Client: My target is a DUF4878 domain-containing protein, possibly just one domain: MKHLVICSLVLLFISCSQTKNLSPAETATIVAKSFFTKDEPVLKKHTTAEGYSSLITVQNMMPDSDKVIEVEILDEAIDKEIAWVKYKTTYDGKPGVFKLVKDNGQWMVTSKGPRERGPF

My starting nanobody is: ELQLVESGGGLVQAGGSLTVSCAASGRTSDIELMGWSRQAPGKERELVAVIQGPGTTNYADTVKGRFTISRDNAKNTLYLQMNSLKPEDTAMYYCAADLDRDINYIYWGQGTQVTVSG

Computed backbone of the complex, before any changes:
Amino acid sequence: MKHLVICSLVLLFISCSQTKNLSPAETATIVAKSFFTKDEPVLKKHTTAEGYSSLITVQNMMPDSDKVIEVEILDEAIDKEIAWVKYKTTYDGKPGVFKLVKDNGQWMVTSKGPRERGPF
Amino acid sequence: ELQLVESGGGLVQAGGSLTVSCAASGRTSDIELMGWSRQAPGKERELVAVIQGPGTTNYADTVKGRFTISRDNAKNTLYLQMNSLKPEDTAMYYCAADLDRDINYIYWGQGTQVTVSG
Repeated sequence: MKHLVICSLVLLFISCSQTKNLSPAETATIVAKSFFTKDEPVLKKHTTAEGYSSLITVQNMMPDSDKVIEVEILDEAIDKEIAWVKYKTTYDGKPGVFKLVKDNGQWMVTSKGPRERGPF
Repeated sequence: ELQLVESGGGLVQAGGSLTVSCAASGRTSDIELMGWSRQAPGKERELVAVIQGPGTTNYADTVKGRFTISRDNAKNTLYLQMNSLKPEDTAMYYCAADLDRDINYIYWGQGTQVTVSG
């Protein structure tokens, strides 16, 4: 009886760890919010090394904001292991585009060229 | 393609003034944020001043009250007026720009050297 209860709890933890991979849109939401709120640990977790380096450079140049940051996803395009997400935030209401790659089964925002916007 | 060209650097005595300029050409209508960073020998590049949108500015604490950033949109030129210069202001000064809220990329100029002696 006691051993069955312990096994059930272990199965719940295993199930939770495998239940969800974030979509490109969900990842982009986290990255945009953490970028504009300067949450660097969260930003780093959801970006490639190149993506983090690029974003932190821009973030260091941007003024601080006291606004509540909300993210709106405007469009999403997925082509195999590359994705593009168009978004805007309450920071200034202007649309942006993230390029994402799948790294170890997880979508990660990565660096892109200055004119690279995918289908958007 | 956006291009940024700095000018106006030089040698100046401590306590003096100098203005550096950054001429932007190409995709200038897409510029949302411009700024100045500087890099002294053996140090990391550091933010000096930024200007965003219609004139919102921010300054590093080390230059606040001495430096003024401004932008002439008609000429697509960014300025940094530097007053009360100190030897620690000696650095390569770089112009930077961000386009269309494309926060994944910063355009940089090649830099202009400012040397403060005394």

How does it sit?

Consultant: Every structure and binding effect here is computed, not measured. Numbering is sequential along each chain, without an antibody scheme.

CDR3 dominates. Its Ile103 nestles among target Phe35, Leu55, Val58 and Phe98, while Ile106 covers target Val58 and Met61. Binder Arg101 and Asp102 form salt bridges with target Asp92 and Lys112, respectively. CDR1, CDR2 and framework residues also gather around target Met61.

Client: What about Leu33→Val, Gln52→Arg, Ile103→Leu and Asn104→Ala? On the target, the originals touch Met61, Pro63, the Phe35 patch, and Ser54 plus Lys112, respectively.

Consultant: Predicted binding is weaker, so the starting design remains the incumbent, our best so far. No reliable pose emerges to explain why.

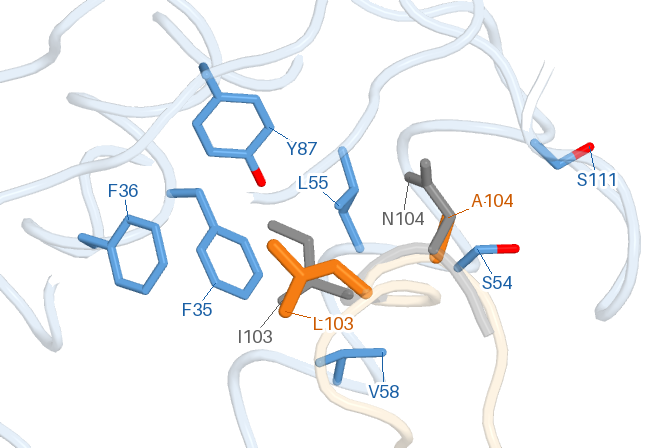
Ile103→Leu and Asn104→Ala near target Phe35, Ser54 and Leu55, with old side chains gray, new ones orange and target residues blue. The close-ups each come from a single predicted structure, whose polar contacts are dashed; the text follows the consensus of the predictions, so the two can differ.

Client: And Asp98→Asn, where CDR3 grazes target Val58?

Consultant: It is expected to enhance affinity and becomes the incumbent. Asn98 rests against target Val58, whose hydrophobic surface probably tolerates a neutral amide better than a charge.

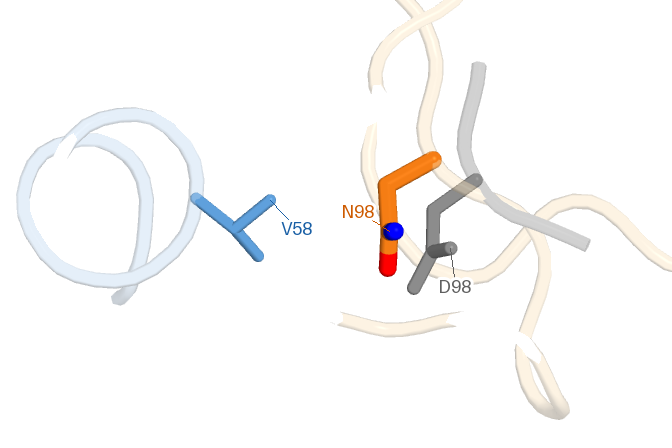
Asp98→Asn beside target Val58.

Client: CDR1's Leu33 contacts target Met61 and Met62. What does Leu33→Ile do?

Consultant: Predicted binding is about unchanged, so it isn't kept. Ile33 still touches target Met61, suggesting either hydrophobic shape serves.

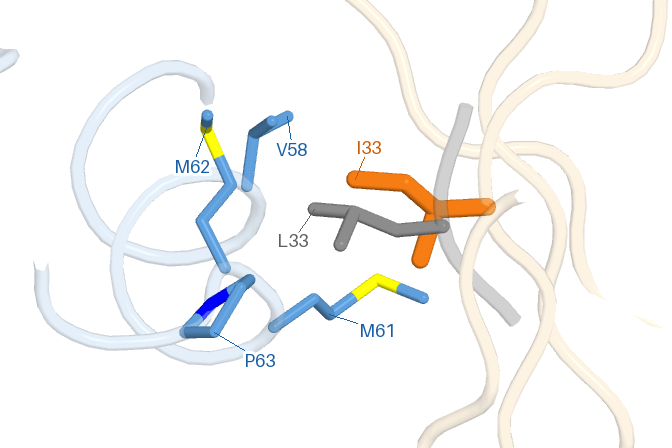
Leu33→Ile near target Met61 and Met62.

Client: And Arg101→Gly? The arginine only brushes target Pro95 and Gly96.

Consultant: It is predicted to be harmless, without displacing the incumbent. Glycine skims the same stretch, so the long side chain apparently adds little.

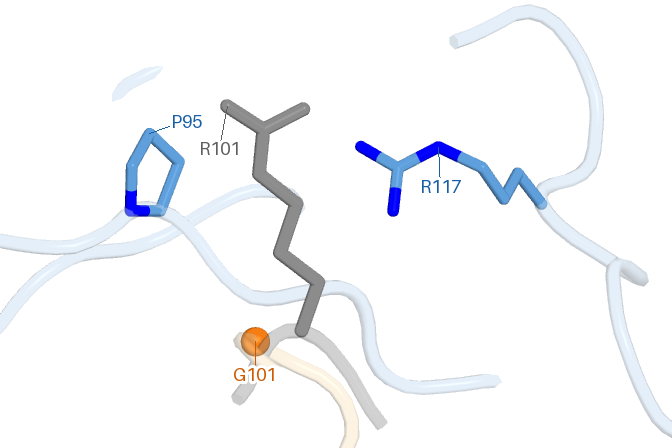
Arg101→Gly near target Pro95 and Arg117.

Client: What of Arg27→Tyr, Ala96→Gly, Asn104→Ser and Ile106→Gln? The first two sit near target Arg115 and Met61. Asn104 touches target Leu55 and Lys112, and Ile106 target Thr57 and Val58.

Consultant: The predicted effect is strongly negative, and the incumbent stays. The pose is uncertain; making position 106 polar may contribute, but this mutant cannot isolate that.

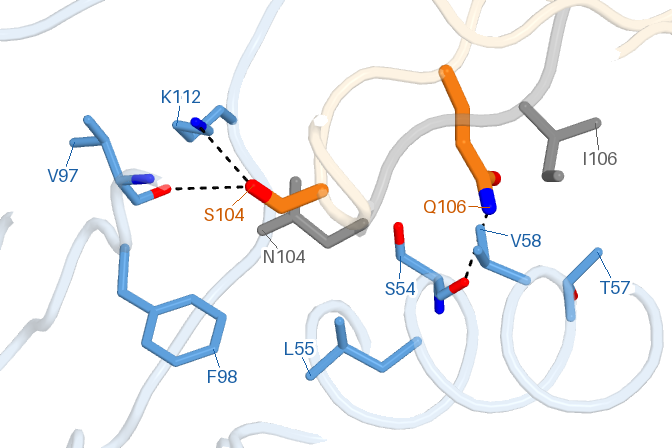
Asn104→Ser and Ile106→Gln near target Leu55, Thr57, Val58 and Lys112.

Client: Consider Asp100→Trp, Asn104→Gln, Tyr105→Ile and Ile106→Asn. Asp100 pairs with target Lys94, Tyr105 touches target Pro114, and the others sit as just described.

Consultant: This mutant is expected to reduce affinity and is dropped. Gln104 hydrogen-bonds to target Ser54 and Thr110, and Ile105 reaches target Val58. However, Trp100 finds no lasting partner and Asn106 leaves the target helix, losses that may outweigh those bonds.

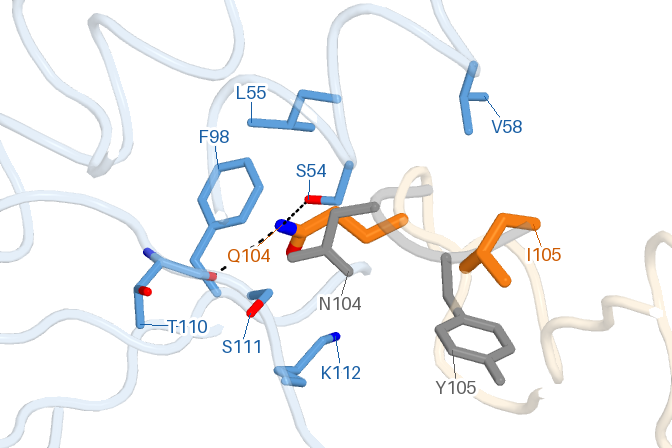
Asn104→Gln and Tyr105→Ile near target Ser54, Val58 and Thr110.

Client: And Ile106→Asp alone, against target Thr57 and Val58?

Consultant: Predicted binding is far weaker, so isoleucine stays. The nanobody cannot be placed confidently. Burying a carboxylate against valine would probably cost hydration while sacrificing hydrophobic packing.

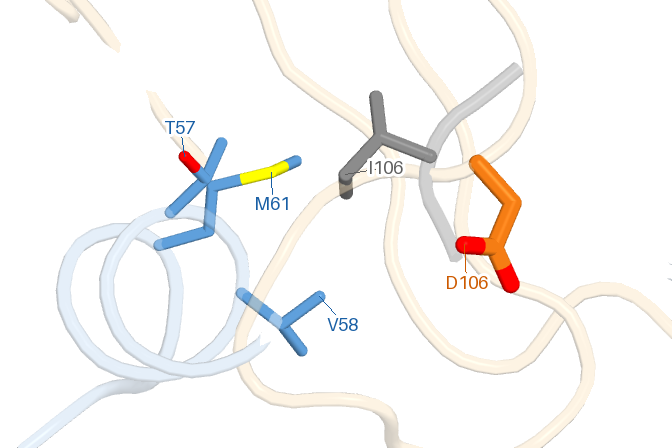
Ile106→Asp laid onto the earlier pose, near target Thr57, Val58 and Met61.

Client: How about Asp100→Glu with Ile103→Leu? The aspartate pairs with target Lys94; the isoleucine touches target Phe35, Phe36, Leu55 and Phe98.

Consultant: The predicted effect is neutral, and neither is kept. Glu100 preserves the salt bridge, while Leu103 retains the phenylalanines but loses target Leu55. Similar chemistry seems sufficient here.

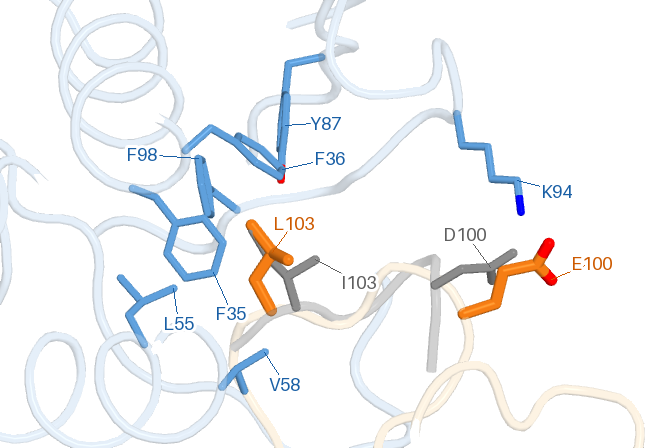
Ile103→Leu and Asp100→Glu near target Phe35, Phe36, Lys94 and Phe98.

Client: What about Arg27→Glu, Asp102→Thr, Tyr105→Ile and Tyr107→Val? Arg27 lies near target Arg115, Asp102 pairs with target Lys112, and both tyrosines touch target Pro114.

Consultant: Together they are predicted to be harmful and are discarded. Without a dependable pose, I can only suspect the loss of the salt bridge and aromatic packing.

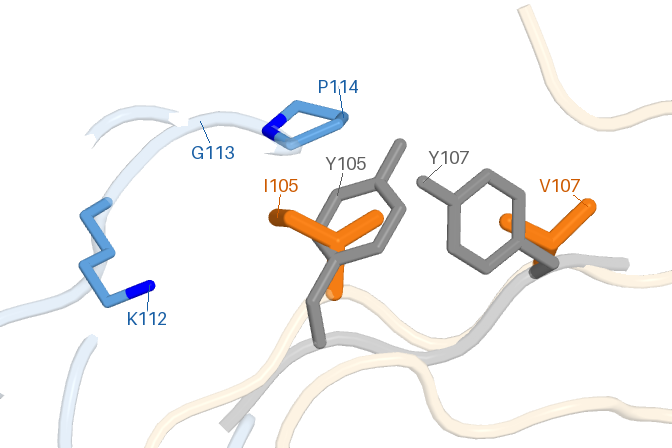
Tyr105→Ile and Tyr107→Val near target Lys112, Gly113 and Pro114.

Client: And Arg27→Ser, Gly35→Ala, Asp100→Tyr and Asn104→His? Their respective target neighbours are Arg115, Met61, Lys94, and Leu55 plus Lys112.

Consultant: Predicted binding is stronger, and all four enter the incumbent. His104 spreads across target Ser54, Leu55, Ser111 and Lys112, hydrogen-bonding to that lysine's backbone. Tyr100 lies against target Lys94, Ala35 grazes target Met61, and Ser27 has no stable partner. Broader packing and less repulsion from target Arg115 could both contribute.

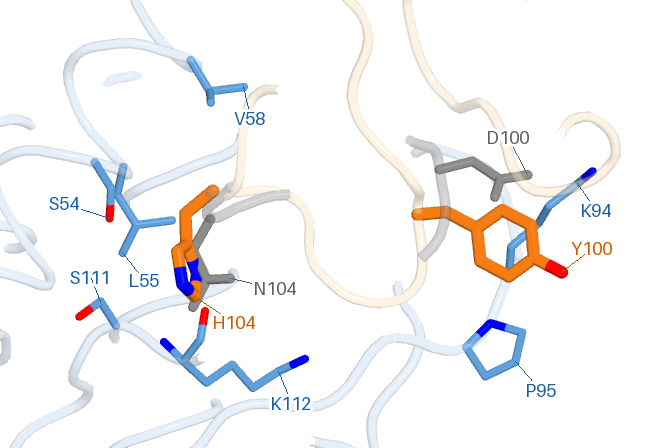
Asn104→His and Asp100→Tyr near target Ser54, Leu55, Lys94 and Lys112.

Client: What of Gln52→Trp with Tyr105→Leu? CDR2's Gln52 touches target Pro63 and hydrogen-bonds to target Tyr91; Tyr105 touches target Pro114.

Consultant: The pair is predicted to be helpful and carries forward. Trp52 spans target Val58, Met62, Pro63 and Tyr91, while Leu105 keeps the proline contact. The large ring plausibly repays the lost hydrogen bond, though neither mutation is tested alone.

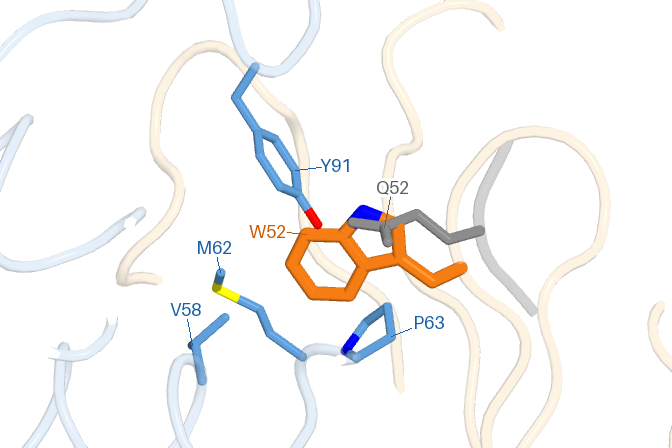
Gln52→Trp near target Val58, Met62, Pro63 and Tyr91.

Client: And Glu32→Asn with Arg101→Gly? Glu32 sits near target Asp92. Arg101 lies near target Arg117 and shares a backbone hydrogen bond with target Val97.

Consultant: The predicted effect is positive, so both are kept. The pose shifts: Asn32 hydrogen-bonds to target Tyr91, and Gly101's backbone to target Asp92. Tyr100 gains both those neighbours, while Trp52 loses some packing. Removing like-charge pairings may allow this fit, although the glycine alone made little difference earlier.

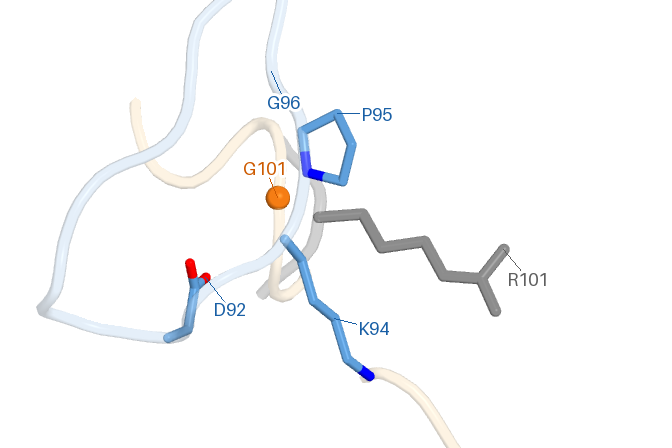
Arg101→Gly near target Asp92, Lys94, Pro95 and Gly96, with the old binder laid onto the new pose.

Client: What does Ile103→Leu do alone? The isoleucine now touches target Phe35 and Phe36.

Consultant: It is expected to reduce affinity, so the incumbent stands. Leu103 adds target Ala32 and Tyr87, while binder Glu1 loses its salt bridge to target Arg115. These contacts don't clearly explain the result.

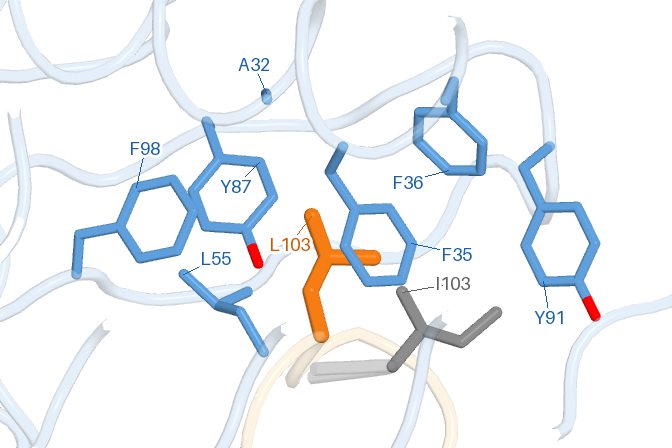
Ile103→Leu among target Ala32, Phe35, Phe36 and Tyr87.

Client: How about Asn32→Gly with Ala96→Ser? Asn32 bonds to target Tyr91, and Ala96 brushes target Met61.

Consultant: They are predicted to be very harmful, and neither stays. Gly32 has no steady partner, and binder Tyr100 also loses target Tyr91. Asparagine may organize that corner, though the serine could share the blame.

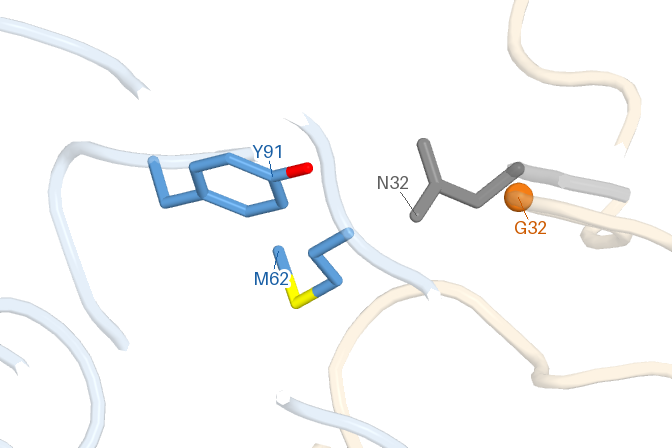
Asn32→Gly near target Met62 and Tyr91.

Client: And Leu33→Ile with Pro54→Asp? Leu33 touches target Met61 and Met62; CDR2's Pro54 makes no persistent contact.

Consultant: This mutant is expected to enhance affinity and becomes the incumbent. Ile33 keeps both methionines, and Asp54 remains unengaged. Binder Trp52 regains target Met62 and hydrogen-bonds to target Met61's backbone. The benefit may be indirect, and neither mutation can claim it alone.

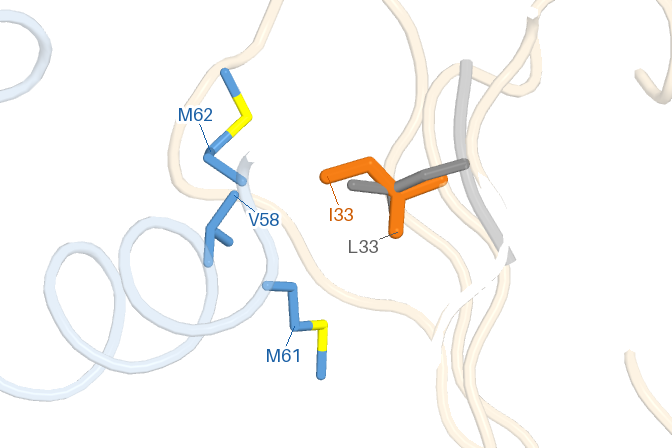
Leu33→Ile beside target Val58, Met61 and Met62.

Client: What about Tyr100→Glu with Leu105→Tyr? Tyr100 covers target Tyr91, Asp92 and Lys94; Leu105 meets target Gly113 and Pro114.

Consultant: Predicted binding is much weaker, so both are dropped. Glu100 forms a salt bridge with target Lys94 and Tyr105 retains target Pro114, but binder positions 32 and 100 both lose target Tyr91. In this pose, a charge pair probably cannot replace the ring's packing.

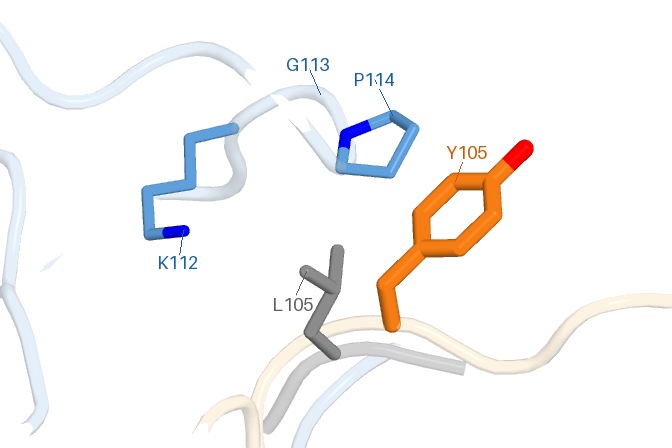
Leu105→Tyr near target Lys112, Gly113 and Pro114.

Client: And Asp30→Lys, Asn98→Phe, Tyr100→Trp and Gly101→Tyr? Asp30 grazes target Lys94, Asn98 touches target Val58, Tyr100 sits as before, and Gly101's backbone bonds to target Tyr87 and Asp92.

Consultant: They are expected to reduce affinity sharply, leaving the incumbent in place. No trustworthy pose results. Larger rings might crowd CDR3, but that is conjecture.

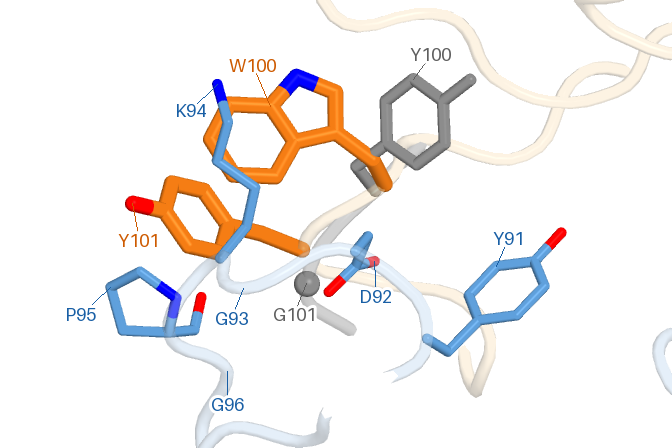
Gly101→Tyr and Tyr100→Trp laid onto the earlier pose, near target Tyr91, Asp92 and Lys94.

Client: Which design is best overall?

Consultant: The incumbent, with a confidently modelled interface and far stronger predicted binding than the start: ELQLVESGGGLVQAGGSLTVSCAASGSTSDINIMAWSRQAPGKERELVAVIWGDGTTNYADTVKGRFTISRDNAKNTLYLQMNSLKPEDTAMYYCAANLYGDIHLIYWGQGTQVTVSG

It carries Arg27→Ser, Glu32→Asn, Leu33→Ile, Gly35→Ala, Gln52→Trp, Pro54→Asp, Asp98→Asn, Asp100→Tyr, Arg101→Gly, Asn104→His and Tyr105→Leu.

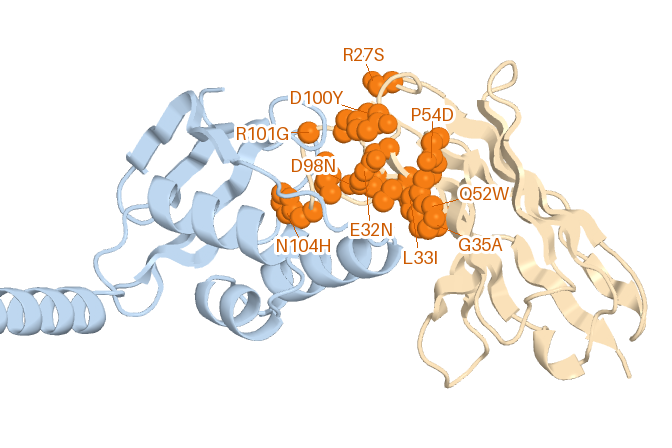
The final complex, with the target pale blue, the binder pale orange and side chains differing from the start as orange spheres.

Client: So what does this target want from a binder?

Consultant: The predictions favor a hydrophobic core: Ile103 in the target's Phe35, Phe36 and Phe98 patch, Ile106 against the target helix at Thr57 and Met61, and Ile33 and Trp52 around target Met61 and Met62. Beside target Val58, they prefer neutral Asn98 to aspartate.

Around that core, they favor Asn32's amide and Tyr100's ring against target Tyr91, a small Gly101, acidic Asp102 pairing with target Lys112 and Arg117, His104 bridging target Leu55 and Lys112, and Leu105 and Tyr107 covering target Pro114. Most of these preferences come from combined mutations, so individual credit is uncertain.

They disfavor charge, and probably polarity, at binder position 106, and suggest avoiding like-charge neighbours, lost contact with target Tyr91, and several bulky additions to CDR3 at once. Even Ile103→Leu can weaken predicted binding, so each mutation needs judging in the design that carries it.